Client: The target is a cupin domain protein: MEKIKKQNNFCDIQNKKNLSKNKIIRFKNNQWNTIKSIPYKDKSGNWALIERFPLIASNAIKFEVRYFEIAQGGCSSLEYHKHAHVVICLKGKGKIRLGNKYKVLKYLDIAYIAPNEIHQLLNPYKEPFGFLCIVDKERDKPVEIKD

The starting minibinder is: MKEKLTKAEAKALLLLQKDGDEDSSFLNKNRKAVVKGMRQARKHKGDKAFDILDAAAEAVKKGEISVDDAVDEVLKELGGK

Backbone model:
């Protein structure tokens, strides 16, 4: 005697929130091959030599996953804000300023940047510095500390 | 007239090369030198500039030269004074 497969209504509801687009973003030949990078530099900012890759944002989650790549000699603005960052080094290595300390971030190191902590990401090295940056989707604007 | 690398910029570049965590008093007091030094190194020598910086920083780490002598060597190699 056969049995009917059982399905949980909660699982079905949760799956519908995600069903419009399941997604795998492939990393191939040292890049995210389906994501077009956006230069992260403007005339009013201190961001230099940075490409942003918007990897994951969805109404089903409260955070964003972005990848940044800083070319040799590049850096972010020095800034602080109420929202936190999680930063995961995925390419090369770089320097991270956390408050008054400069620390190295190597492959697979994870940095937690606490709320209101002054921070900056820098590439003083020869090779590209690439990292995931995970932040709240709804977040405050940074306060830039000018030269 | 060409913009020249300063001693503060060269020192900032050398201190930034270290792989370990550092007491960052100099770097904090010299924020402009940090950013401007990296830009200048890139402009003057491209990839070779960062090889020069890495070699100088390694020599300091091994105790082969002082930080001050390494600053002078970086200035010489990258066209500063």
């Amino acid at each position: 005697m056969e049995k009917i497969k059982k399905q949980n209504n909660f699982c079905d509801i949760q799956n519908k929130k995600n069903l419009s687009k399941n997604k795998i973003i492939r990393f191939k030949n040292n890049q995210w091959n389906t994501i077009k990078s956006i230069p992260y530099k403007d005339k009013s900012g201190n961001w230099a030599l940075i490409e942003r890759f918007p990897l994951i944002a969805s109404n089903a989650i409260k955070f964003e996953v972005r990848y940044f790549e800083i070319a040799q000699g590049g850096c972010s603005s020095l800034e602080y804000h109420k929202h936190a960052h999680v930063v995961i080094c995925l390419k090369g290595k770089g320097k991270i300023r956390l408050g008054n300390k400069y620390k190295v971030l190597k492959y697979l190191d994870i940095a937690y940047i606490a709320p209101n902590e002054i921070h900056q990401l820098l590439n003083p090295y020869k090779e590209p510095f690439g990292f995931l940056c995970i932040v709240d989707k709804e977040r405050d604007k940074p306060v830039e500390i000018k030269d | 007239m060409k913009e020249k690398l300063t001693k503060a910029e060269a020192k900032a570049l050398l201190l930034l090369q270290k792989d370990g965590d550092e007491d960052s008093s100099f770097l904090n007091k010299n924020r402009k030198a940090v950013v401007k030094g990296m830009r200048q190194a890139r402009k003057h020598k491209g990839d070779k500039a960062f090889d020069i910086l890495d070699a100088a920083a390694e020599a300091v780490k091994k105790g082969e030269i002082s930080v001050d002598d390494a600053v002078d060597e970086v200035l010489k190699e990258l066209g500063g004074k």

Consultant: All structures and binding changes here come from computer predictions, not measurements.

Client: In the first round, is the binder likely to gain or lose affinity with Leu27Glu and Phe50Ile?

Consultant: Likely to lose a great deal, so the starting design remains the reference. No reliable pose emerges. Leu27 normally rests against target Tyr102, and Phe50 against target Gln72, Gly73, Pro124 and Lys126. Charging one hydrophobic contact while shrinking another may undermine both.

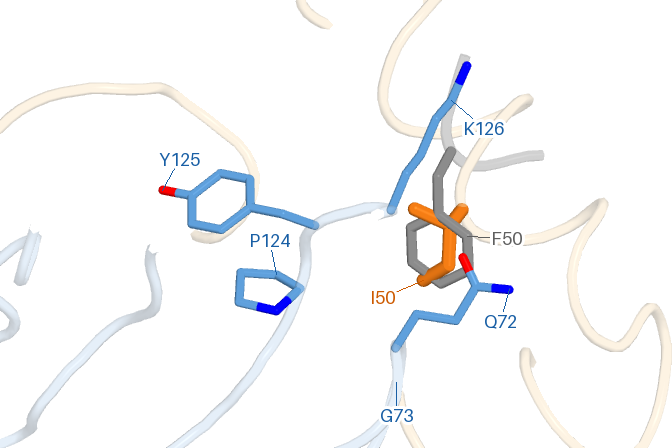
Phe50Ile near target Gln72, Gly73 and Pro124, with old side chains gray, new ones orange and target residues blue. Each close-up shows one of several predicted models, with close polar atoms joined by dashes; the text follows the consensus of the predictions, so the two can differ.

Client: Do Arg31His and Glu58Lys improve, impair or maintain binding?

Consultant: They likely impair it. Arg31 touches target Leu78 and hydrogen-bonds to the target's Lys146 backbone. The shorter histidine meets target Tyr102 instead, and the pose shifts. Position 58 makes no lasting contact either way, so I suspect the histidine.

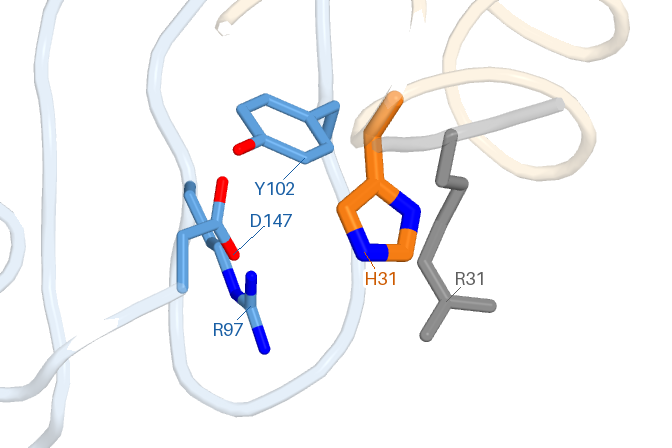
Arg31His near target Arg97, Tyr102 and Asp147, with the old binder overlaid on the new pose.

Client: Would you keep or drop Gln17Ala with Asp21Glu?

Consultant: Either way; predicted binding hardly moves, and the reference stands. Alanine gives up Gln17's hydrogen bond to the target's Pro124 backbone, while the longer Glu21 forms a salt bridge with target Lys103. These may offset each other.

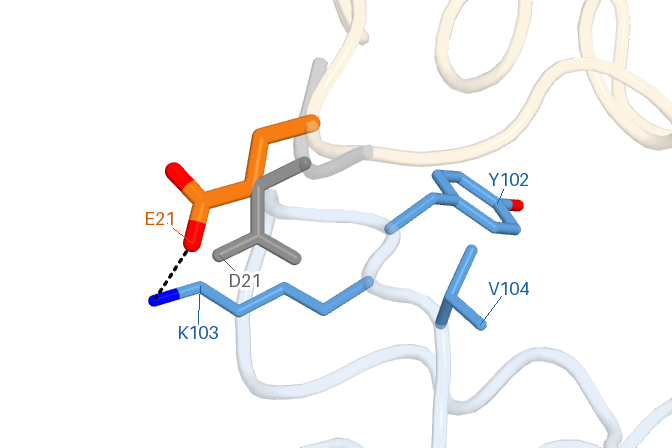
Asp21Glu beside target Tyr102, Lys103 and Val104.

Client: Sort Met38Gln, Phe50Leu and Asp51Lys: stronger binder, weaker binder or no change?

Consultant: A much weaker binder, by prediction. Polar Gln38 loses methionine's packing against target Cys75 and Leu122, and Leu50 retains only target Gln72. Lys51 forfeits the salt bridge to target Lys126. Any of these could contribute.

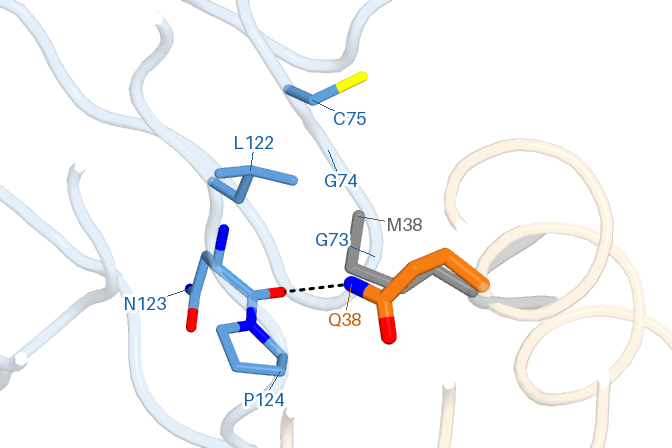
Met38Gln beside target Gly73, Cys75, Leu122 and Pro124.

Client: Would it bind better or worse with Leu27Lys, Met38Gln and Phe50Leu?

Consultant: Far worse, the model suggests, with no dependable placement. Lysine puts a charge where leucine covers target Tyr102, while the other edits probably thin the packing around target Gly73 and Pro124.

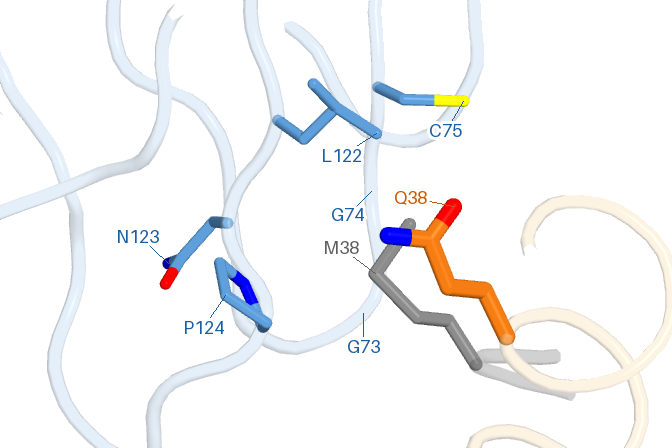
Met38Gln near target Cys75 and Pro124, with the variant overlaid on the reference pose.

Client: Is affinity likely to rise or fall with Asp21Ser and Val35Phe?

Consultant: Likely to fall sharply. The binder docks differently: Ser21 leaves target Lys103 for Glu144 and Lys146, and position 35 leaves target Cys75 for Gly99, Asn100 and Ile118. The ring may be too bulky for valine's spot.

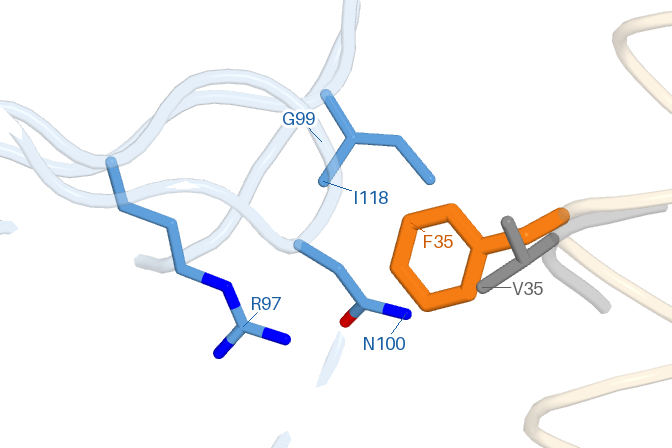
Val35Phe near target Gly99, Asn100 and Ile118, with the old binder overlaid on the new pose.

Client: What is your estimate for Asp21Ser with Asp47Gly?

Consultant: Binding likely holds, and the reference is unchanged. Ser21 only grazes target Lys103, and Gly47 loses the contact with target Lys126, so neither aspartate seems essential. Tolerating serine here points to Val35Phe as the previous round's problem.

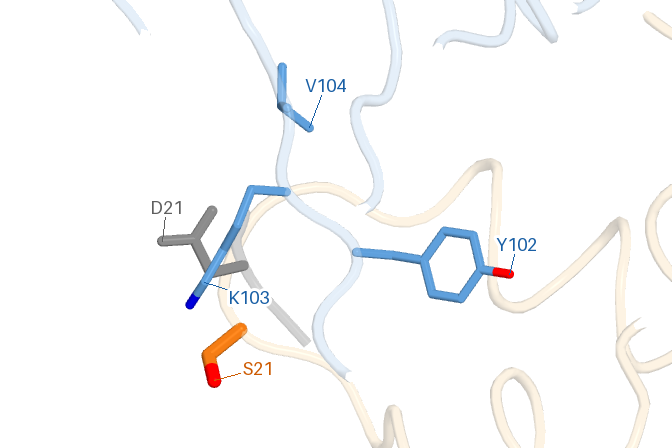
Asp21Ser beside target Tyr102, Lys103 and Val104.

Client: Keep or drop Leu16Met, Lys32Asn and Arg39Ser?

Consultant: Drop them; predicted binding suffers badly. Leu16 nestles against target Tyr102 and Pro124, whereas methionine just brushes Pro124 in a shifted pose. Asn32 loses target Asp147, and Ser39 loses a faint touch on target Gly73. Leucine's branched shape may matter, though it isn't tested alone.

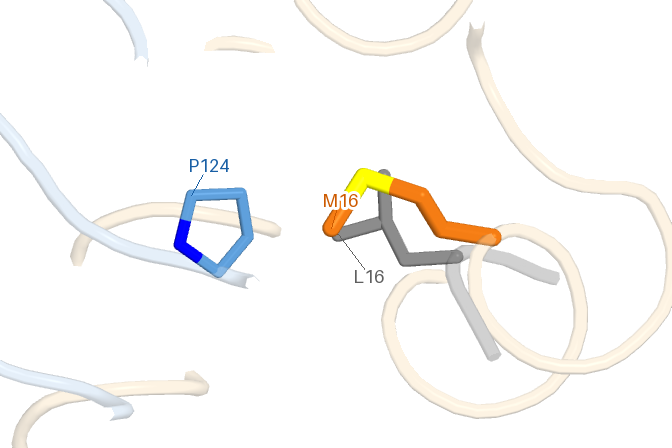
Leu16Met near target Pro124, with the old binder overlaid on the new pose.

Client: Where do Lys18Val, Asn28Ser and Arg31Tyr fall: stronger, weaker or unchanged?

Consultant: Weaker, as modelled. Val18 preserves the backbone hydrogen bonds to target Lys95 and Tyr125, and Tyr31 spreads across target Leu78 and Ile145 through Asp147. But Ser28 loses asparagine's hydrogen bonds to target Arg97 and Asn100, which may outweigh the added packing.

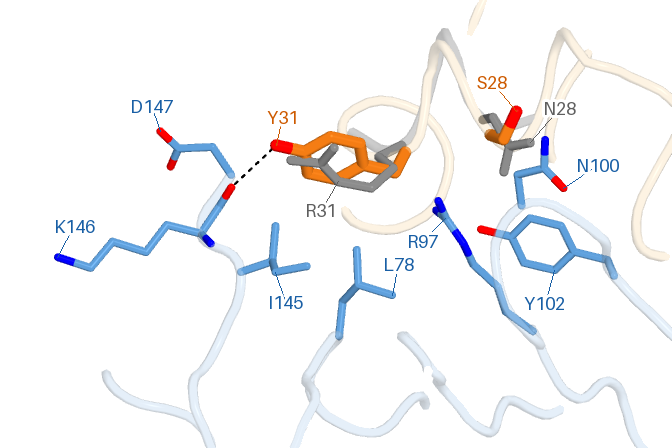
Arg31Tyr and Asn28Ser near target Leu78, Arg97, Asn100 and Ile145.

Client: Better or worse after Asp19Asn and Arg42Glu?

Consultant: Much worse, in the prediction, and the pose becomes uncertain. Neutralizing Asp19 removes the charge that pairs with target Lys93, while glutamate may lack the reach that lets Arg42 lie against target Leu49. I can't separate their effects.

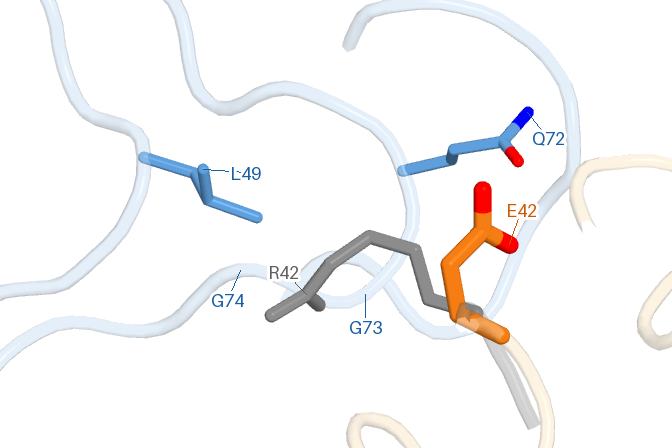
Arg42Glu near target Leu49 and Gly73, with the variant overlaid on the reference pose.

Client: Would Leu16Met, Gln17Glu and Lys32Asn gain or lose affinity?

Consultant: They likely lose it. Met16 holds target Pro124 but not Tyr102, and Asn32 scarcely reaches target Asp147. Glutamate cannot donate glutamine's side-chain hydrogen bond to the target's Pro124 backbone.

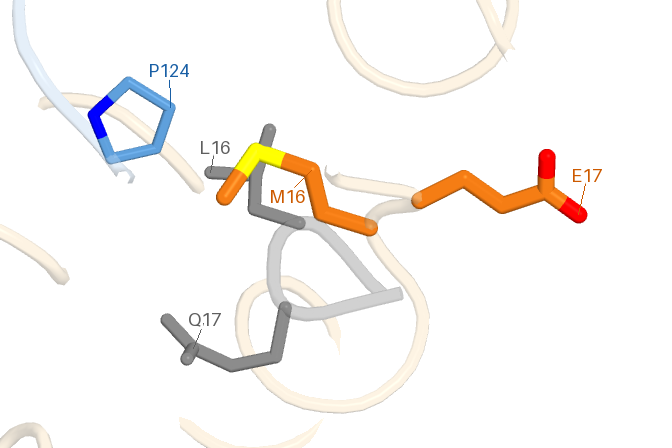
Leu16Met and Gln17Glu near target Pro124, with the old binder overlaid on the new pose.

Client: How would Ser24Gln, Phe50Tyr and Asp51Lys affect binding?

Consultant: They likely impair it. Gln24 preserves serine's contacts with target Lys101 and Tyr102, so suspicion falls elsewhere. Tyr50 retains only target Gln72, perhaps because its hydroxyl fits poorly, and Lys51 replaces attraction to target Lys126 with a like charge.

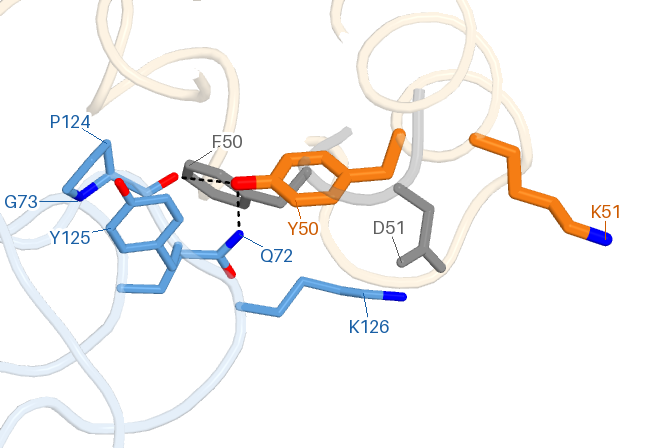
Phe50Tyr and Asp51Lys near target Gln72, Pro124 and Lys126.

Client: Would you keep Gln17Phe with Ser24Asn?

Consultant: Drop them; expected binding falls steeply, leaving no trustworthy pose. A large ring may crowd Gln17's spot beside target Pro124, or asparagine may disturb Ser24's hydrogen bond to the target's Tyr102 backbone. Both are guesses.

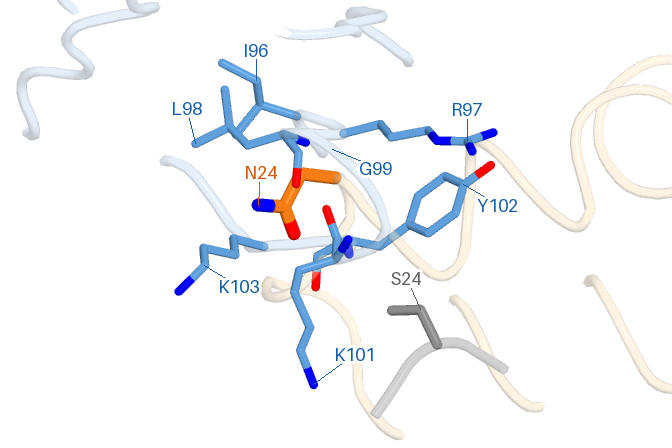
Ser24Asn near target Lys101 and Tyr102, with the variant overlaid on the reference pose.

Client: Which bin for Gln17Thr and Val35Leu?

Consultant: A stronger binder, by prediction, and the new reference. Thr17 trades the hydrogen bond to target Pro124 for packing and a backbone hydrogen bond with target Tyr125. Leu35 only skims target Cys75, Gln120 and Asp147. The compact threonine's fit looks the likelier cause, though neither edit is isolated.

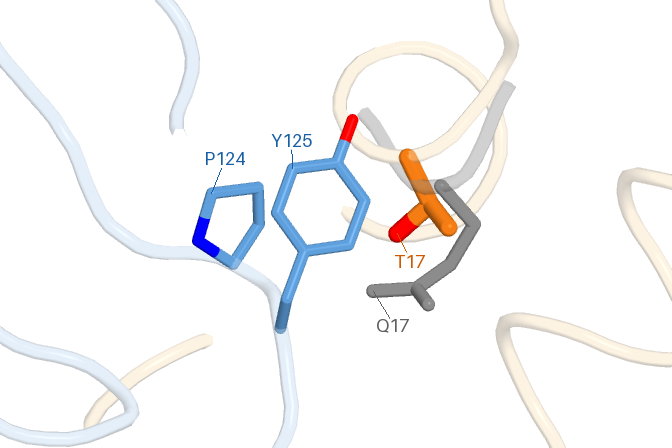
Gln17Thr beside target Pro124 and Tyr125.

Client: On that reference, better or worse with Lys18Val and Asn28Ser?

Consultant: Better, the model says, so both carry forward. Val18 keeps the backbone hydrogen bond to target Lys95. Ser28 gives up bonds to target Arg97 and Tyr102 but holds the target's Asn100 backbone. The binder's loop also gains links from Asp19, Gly20 and Asp21 to target Lys93, Lys95 and Val104, respectively, and may sit more snugly. These edits belonged to a losing combination in round nine, so context seems to matter.

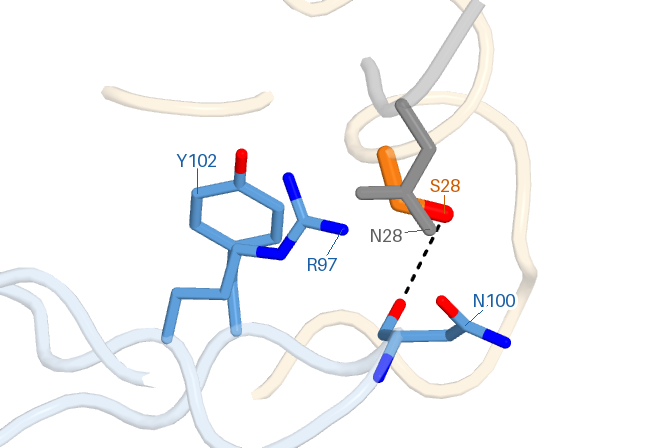
Asn28Ser beside target Arg97, Asn100 and Tyr102.

Client: Is affinity gained or lost with Leu27Trp and Ser28Asn?

Consultant: Likely lost, heavily, with no credible pose. Asparagine at 28 supported docking earlier, so tryptophan is the main suspect. It may be too large for leucine's place against target Tyr102.

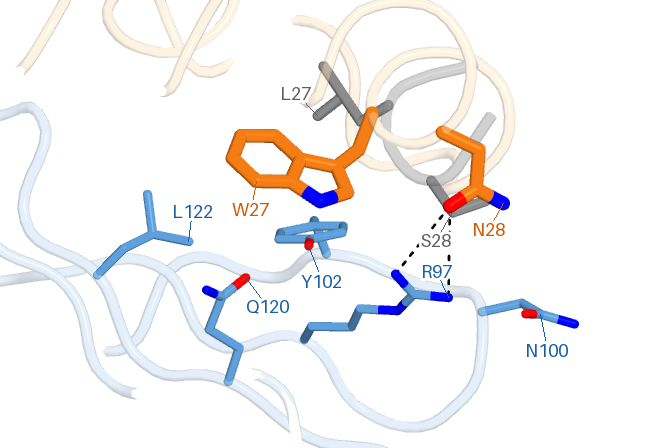
Leu27Trp and Ser28Asn near target Asn100 and Tyr102, with the variant overlaid on the reference pose.

Client: Do Arg31Tyr, Gln40Lys and Asp51Asn improve, impair or maintain binding?

Consultant: They likely improve it, and become the reference. Tyr31 lies against target Leu78 and Ile145 and removes a positive charge near target Arg97. Binder Arg39 takes over the salt bridge to target Asp147. Position 40 stays out of contact, and Asn51 loses the bridge to target Lys126, evidently a dispensable one here. Tyrosine is the plausible, unproven contributor.

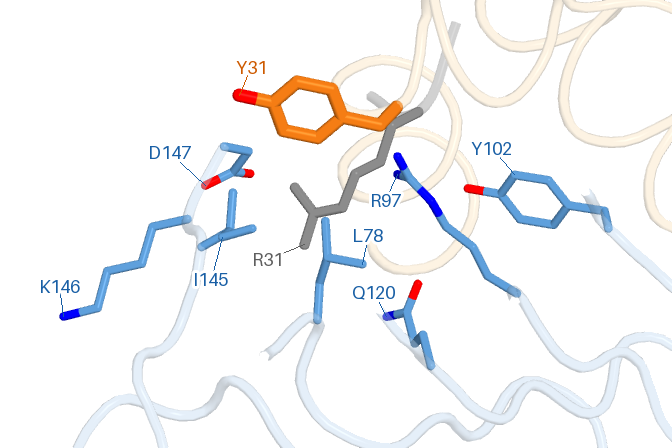
Arg31Tyr among target Leu78, Arg97, Ile145 and Asp147.

Client: Which design is best overall, and what does this target want?

Consultant: That latest reference, predicted to bind far better than the start, with a confidently modelled interface. It carries Gln17Thr, Lys18Val, Asn28Ser, Arg31Tyr, Val35Leu, Gln40Lys and Asp51Asn: MKEKLTKAEAKALLLLTVDGDEDSSFLSKNYKAVLKGMRKARKHKGDKAFNILDAAAEAVKKGEISVDDAVDEVLKELGGK

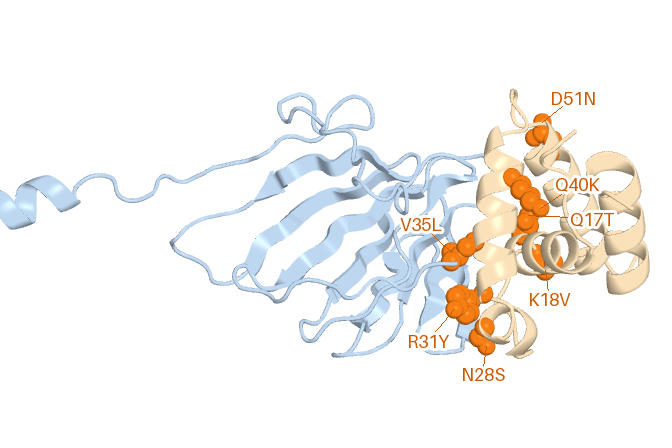
The final complex, with the target pale blue, the binder pale orange and changed side chains as orange spheres.

Consultant: The predictions favor hydrophobic anchors: binder Leu16 and Leu27 against target Tyr102, and Met38 and Phe50 around target Gly73. They favor compact Thr17 beside target Tyr125, then a loop whose backbone bonds to target Lys95 and whose Asp19 pairs with target Lys93. With those in place, small Ser28 suits target Asn100, aromatic Tyr31 suits target Leu78 and Ile145, and Arg42 reaches target Leu49. Lys32, Leu35 and Arg39 gather around target Asp147. Binder positions 21 and 47 look forgiving.

The predictions argue against charge or extra bulk at binder position 27, large rings at 17 or 35, replacing Leu16, Met38 or Phe50, and reversing the charge at 42 or 51. Because the edits all come in groups, each single-position preference remains an inference.